Designing a nanobody against a bacterial reactive intermediate/imine deaminase

Target sequence: MSMEEIATTAAPAAIGPYSQGIRAGEFVFFSGQIPLTPDGEVVTGAIEVQTRQVMQNMRAVLEAAGLTTSDVVKTTIYLTDLDDFATVNDVYAGYFDEPAPARACVEVAGLPKGVSIEIEWIAWSGRQK

Starting nanobody, the binder: EVQLVESGGGLVQAGESLRLSCAASGSSSSFIRQGWYRQPPGKQREGVAAIFDDGGTMYAESVKGRFAISKANAKNTVYLQMNSLRPEDTAVYYCKVFQKNKYYWGQGTQVTVSS

The two are predicted to dock like this:
Amino acid sequence: MSMEEIATTAAPAAIGPYSQGIRAGEFVFFSGQIPLTPDGEVVTGAIEVQTRQVMQNMRAVLEAAGLTTSDVVKTTIYLTDLDDFATVNDVYAGYFDEPAPARACVEVAGLPKGVSIEIEWIAWSGRQK
Amino acid sequence: EVQLVESGGGLVQAGESLRLSCAASGSSSSFIRQGWYRQPPGKQREGVAAIFDDGGTMYAESVKGRFAISKANAKNTVYLQMNSLRPEDTAVYYCKVFQKNKYYWGQGTQVTVSS
Repeated sequence: MSMEEIATTAAPAAIGPYSQGIRAGEFVFFSGQIPLTPDGEVVTGAIEVQTRQVMQNMRAVLEAAGLTTSDVVKTTIYLTDLDDFATVNDVYAGYFDEPAPARACVEVAGLPKGVSIEIEWIAWSGRQK
Repeated sequence: EVQLVESGGGLVQAGESLRLSCAASGSSSSFIRQGWYRQPPGKQREGVAAIFDDGGTMYAESVKGRFAISKANAKNTVYLQMNSLRPEDTAVYYCKVFQKNKYYWGQGTQVTVSS
């Protein structure tokens, strides 16, 4: 099994020792996305707006892998405030078809650049082969 | 309560085109995602195309390059332009939207492509 790097300029660049995504066999593992624009600007304001940016970044790196949100099998949502979960969920849910991916959501003490939300996910490419 | 009505289905010959429409009523807000699905005879319903509120689109591999999804927000309508139709595109086509933690489906419109 070889690993293939997934990279795109349509999502925030990897600015450290990580890849935006790694394909290993039929699975693709994606780095967590925070509410940054592709140019690296932090998206501020309501948690809904921040969540939309995270989901747009997700779609961009999925597209670079030749995948869609329908190929996502697991997500993990990190929040600095679980009181935001219902609002995040309303936005998040609109990006997935049935059945939705498996999911965890947890509260954390902090996230990079002081943002309020980060999402990471795993996709499976088995339907496309 | 959101209601979806598909139209534009029919019988066509292989290689021809059809345009499906899905009009939404009962909501004043836009949808994050609007999608088209199809159920071929004797098979499971499958995704065809989706369009997001930012204009981004997704397509099933079997229709890429032949089908185009678009929307007219002022009319609360999503379209599916189907070009170069093949007999295997024969199916009931459904639109689907998600709003406020609930999925809404249209009644479906039949597309039949004869060889």

The site is a largely helical surface of the target, including R52, Q56, R59, T69 and the stretch from D90 to Y95, with T68, F96 and D97 in neighboring loops. The binder meets it with CDR1, CDR2, CDR3 and framework residue Y37. Numbering runs sequentially along each chain and follows no antibody scheme.

All structures and binding effects here are computed, not measured. Each design is compared with the baseline, the best design so far, which is initially the starting nanobody.

Suppose F52Q were introduced into the binder's CDR2. What would happen to its binding? Result: It would probably weaken. F52 lies against the target's R59 and Y95, whereas the glutamine design cannot be placed on the target with confidence. A flexible polar side chain may be a poor substitute for a flat ring here. The baseline stands.

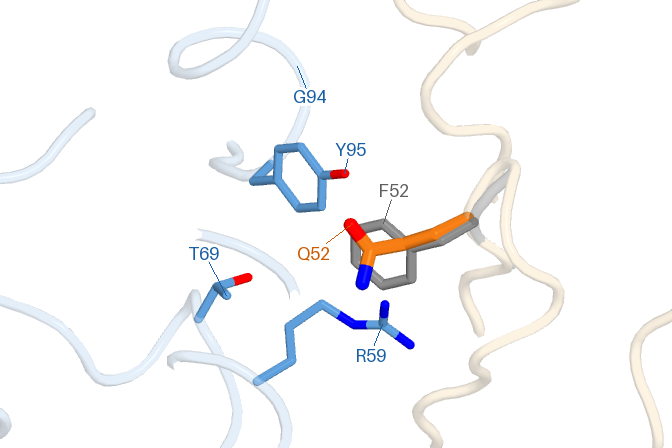
F52Q near target R59 and Y95, with the old side chain gray, the new one orange and target residues blue. Dashes in these pictures mark polar contacts in a single prediction; some don't hold up in repeat predictions, and the text doesn't count them.

Which direction does binding move with I32L in CDR1? Result: Sharply upward, by prediction. Leucine touches the same target residues as isoleucine: V91, G94 and Y95. Elsewhere, binder M58 gains contact with target R59, and binder N101 loses its hydrogen bond to target D90. Leucine branches farther from the backbone and may fit the helix better, but the contacts do not explain so large a gain. L32 joins the baseline.

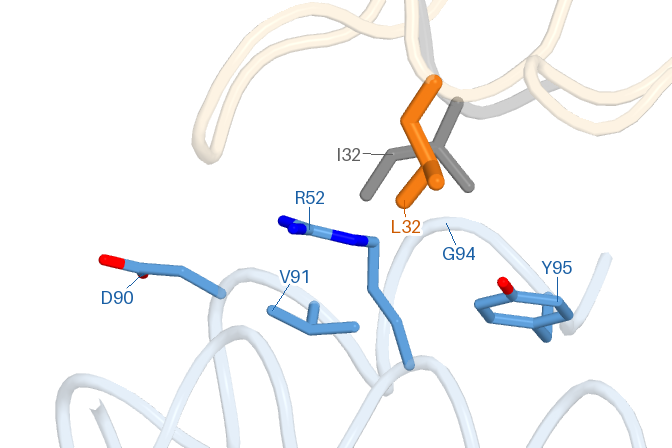
I32L beside target V91, G94 and Y95.

How would you evaluate the effect of R33K, in CDR1, on affinity? Result: Predicted affinity decreases. Lysine keeps the salt bridge to target D97 but loses arginine's hydrogen bonds to the backbone of G94 and Y95. Binder N101 recovers its bond to target D90, yet the design still falls behind. Positive charge alone seems insufficient: arginine's broad guanidinium group can serve an acid and backbone carbonyls at once. R33 stays.

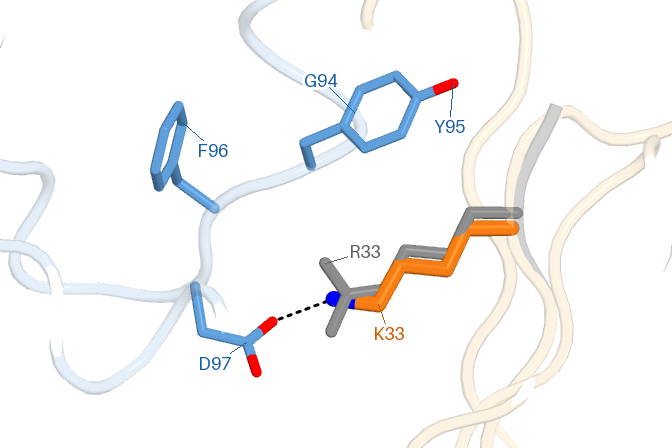
R33K with target G94, Y95 and D97.

Does Y103W in CDR3 leave binding intact? Result: Yes, and it is predicted to improve it. Tyrosine hydrogen-bonds to the target backbone at A93 and F96, while tryptophan rests on G94. Glycine has no side chain, so a broad ring can lie close to the helix there. That fit may outweigh the lost bonds, along with the loss of binder D54's hydrogen bond to target Q56 and binder M58's contact with target R59. W103 is carried forward beside L32.

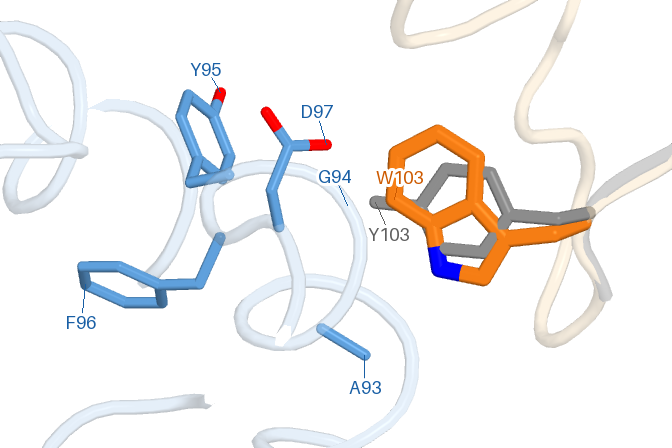
Y103W with target A93, G94 and F96.

What happens to binding when the binder carries R33N? Result: It probably deteriorates greatly. Arginine reaches target D97 and the backbone of G94 and Y95, but with asparagine no reliable binding arrangement emerges. Asparagine is short and neutral, so it presumably lacks the reach as well as the charge that lysine retains. The substitution is dropped.

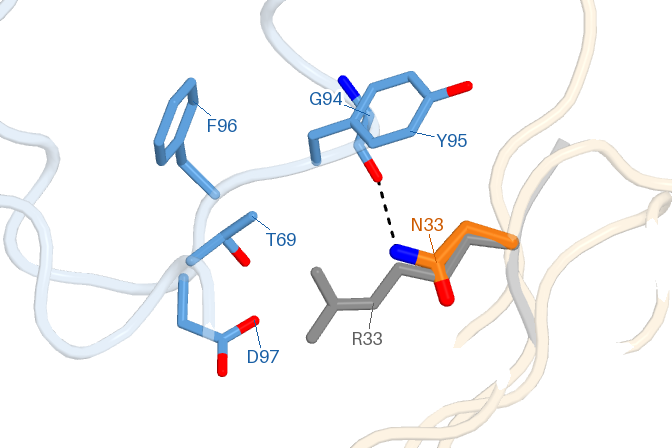
R33N near target G94, Y95 and D97.

Suppose N101Y were introduced into CDR3. How would binding respond? Result: It would likely weaken. Tyrosine keeps asparagine's contact with target D90 and adds a hydrogen bond to target E48, while binder F98 loses touch with D90. The larger ring may disturb how the loop sits, though the contacts leave the cause uncertain. An added hydrogen bond does not guarantee a gain, and N101 remains.

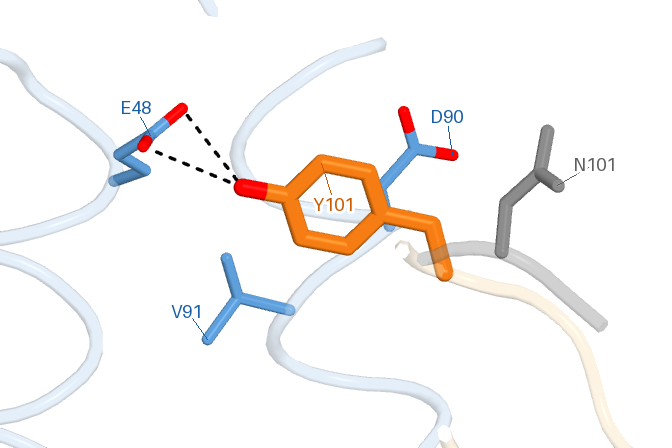
N101Y with target E48 and D90.

Which way does binding move with F52Q, now that the baseline carries L32 and W103? Result: Steeply downward in the prediction. Once again, replacing the ring that covers target R59 and Y95 leaves the binder's position uncertain. The gains elsewhere do not appear to make this ring dispensable, and F52 is kept.

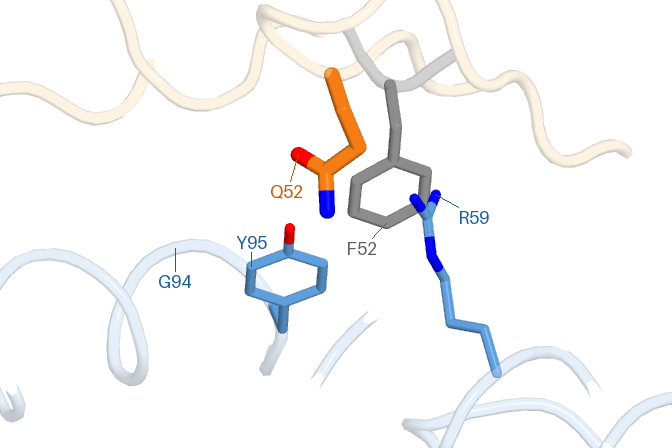
F52Q near target R59, G94 and Y95.

What is the effect of R33F on affinity? Result: Computed affinity falls a long way, and the design has no dependable modelled position. Phenylalanine offers bulk, but it can neither pair with target D97 nor donate hydrogen bonds to the backbone of G94 and Y95. This pocket seems to need arginine's chemistry as well as its size. The baseline is unchanged.

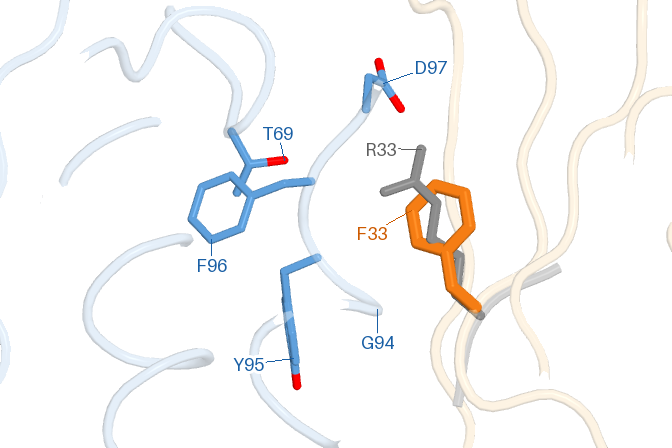
R33F near target G94, Y95 and D97.

Does W103M leave binding intact? Result: No, it is expected to impair binding severely. Tryptophan's contact with target G94 gives way to a methionine that only grazes A93 and F96, and binder F98 loses contact with target D90. A thin, flexible chain apparently cannot stand in for the broad ring, even though it is hydrophobic. W103 stays.

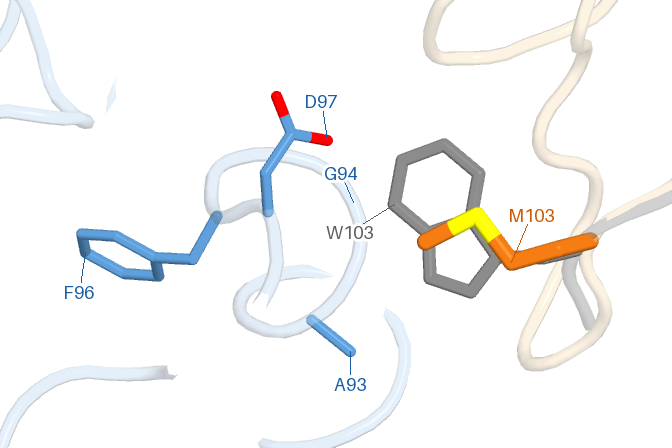
W103M with target A93, G94 and F96.

What happens to binding when CDR2 carries M58E? Result: It probably improves. Methionine touches only target T68. Glutamate lies against R59, T68 and T69, forms a salt bridge with R59, and hydrogen-bonds to the side chain and backbone of T69. The backbone of binder T57 also gains a hydrogen bond to R59.

In exchange, binder D54 gives up its salt bridge to R59, and binder R33 its bond to the target's G94 backbone. The likely advantage is a carboxylate placed between a positive charge and nearby hydrogen-bond donors. E58 joins L32 and W103 in the baseline.

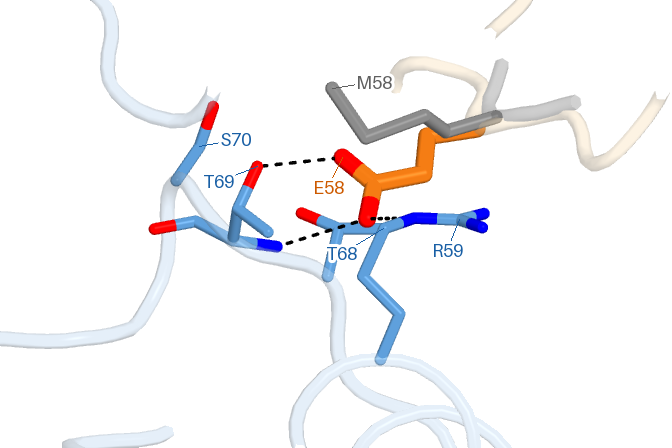
M58E with target R59, T68 and T69.

Suppose E58G were introduced. What would become of binding? Result: It would likely weaken a great deal. Glycine makes no lasting contact with the target, so glutamate's network with R59, T68 and T69 disappears, as does binder T57's backbone bond to R59. Binder D54 pairs with R59 again and R33 regains its bond to G94, but these evidently do not compensate. E58 is retained.

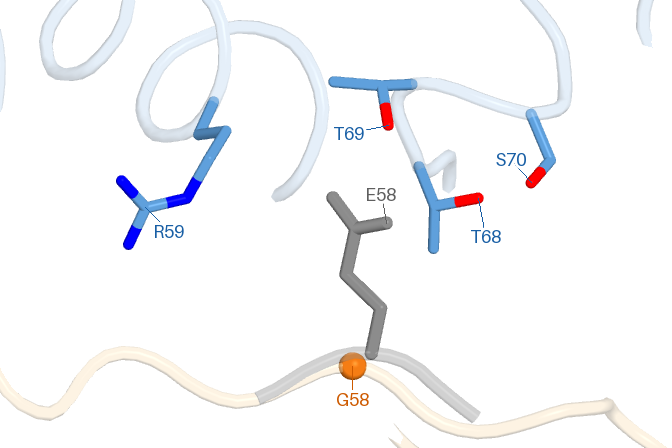
E58G near target R59, T68 and T69.

Which direction does binding move with E58T? Result: Far downward, as modelled. Threonine touches target T68 but makes none of glutamate's links to R59 and T69. Binder D54 regains R59, while binder D53 loses its salt bridge to target R52 and T57 loses its bond to R59. Polarity alone appears inadequate without glutamate's length and charge. The baseline holds.

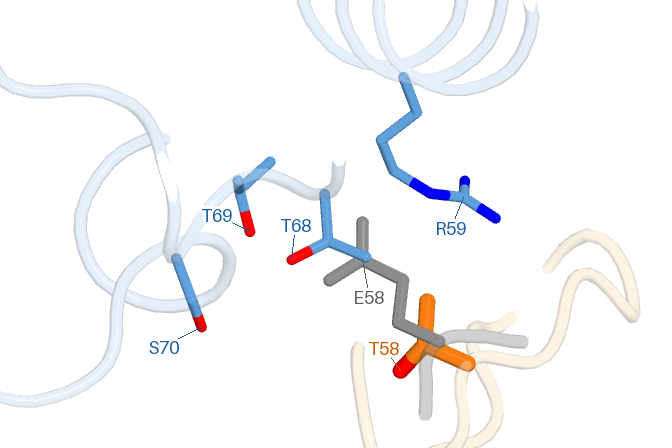
E58T with target R59, T68 and T69.

How does W103H affect affinity? Result: Predicted affinity drops markedly. Tryptophan lies on target G94, whereas histidine keeps no consistent hold on the target. Histidine is aromatic, but probably too small and polar to cover this surface. W103 remains.

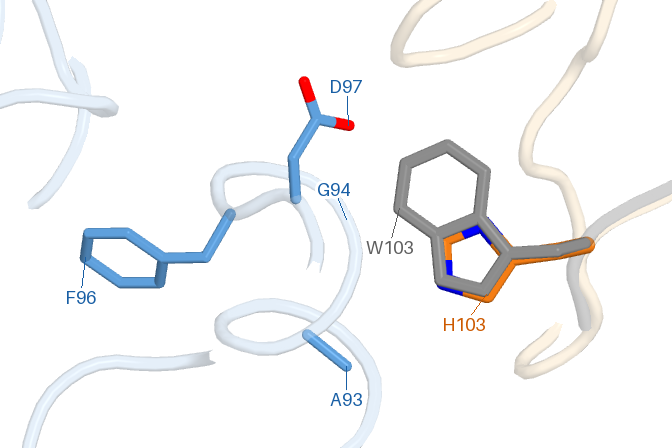
W103H near target A93, G94 and F96.

Does F52I leave binding intact? Result: No, the computed loss is large. Isoleucine still touches target R59 and Y95, but CDR1 changes its grip. Binder L32 loses contact with target G94 and Y95, and binder R33 loses its salt bridge to D97 while gaining contacts with G94 and F96, including a backbone hydrogen bond to G94. Together with the glutamine designs, this suggests that the flat ring helps seat the neighboring loop. F52 stays.

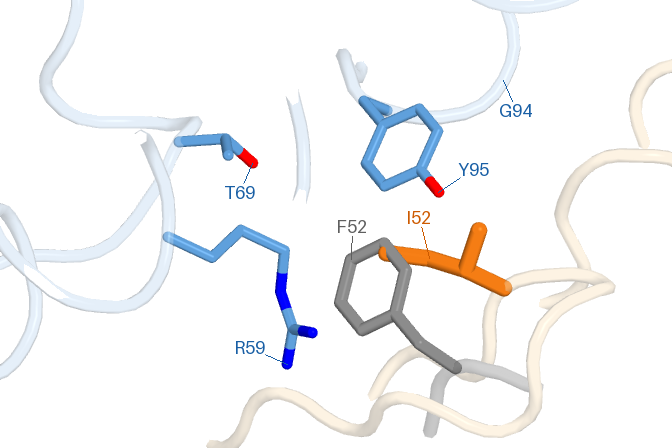
F52I with target R59 and Y95.

What happens to binding when CDR3 carries F98D? Result: It probably deteriorates badly. Phenylalanine covers target A93 and G94, and the aspartate design finds no convincing placement. Aspartate removes a nonpolar surface and would bring negative charge near target D90, either of which could be responsible. F98 is kept.

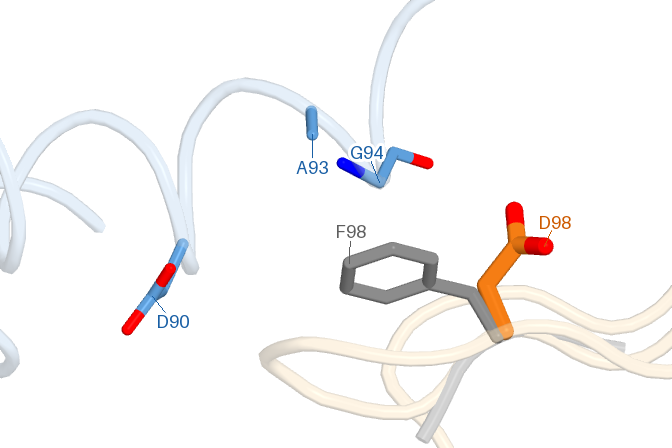
F98D near target D90, A93 and G94.

The best design overall carries I32L, M58E and Y103W. It is predicted to bind far better than the starting nanobody, and its modelled interface is a confident one.

Final sequence: EVQLVESGGGLVQAGESLRLSCAASGSSSSFLRQGWYRQPPGKQREGVAAIFDDGGTEYAESVKGRFAISKANAKNTVYLQMNSLRPEDTAVYYCKVFQKNKWYWGQGTQVTVSS

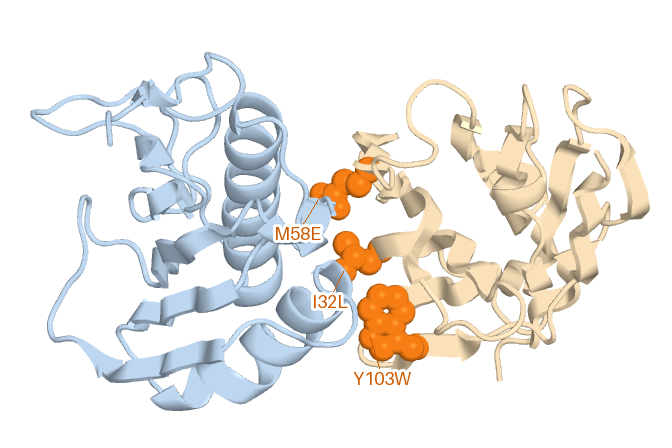
The final complex, with the target pale blue, the binder pale orange and the side chains that differ from the start as orange spheres.

For this target, the predictions favor close nonpolar packing over A93, G94 and Y95. On the binder, that means leucine at 32, phenylalanine at 98 and tryptophan at 103, with phenylalanine at 52 against target R59 and Y95. They also favor well-placed charges around that patch: arginine at 33 for target D97 and the Y95 backbone, and glutamate at 58 for target R59 and T69. Binder Y37 and D53 contact target D97 and R52 respectively, though no substitution tests their importance.

The predictions argue against exchanging the rings at 52, 98 and 103 for smaller or non-aromatic side chains, replacing R33 even with lysine, shortening E58, or putting tyrosine at 101. Across these designs, a side chain's shape and reach appear to matter as much as its general chemical class.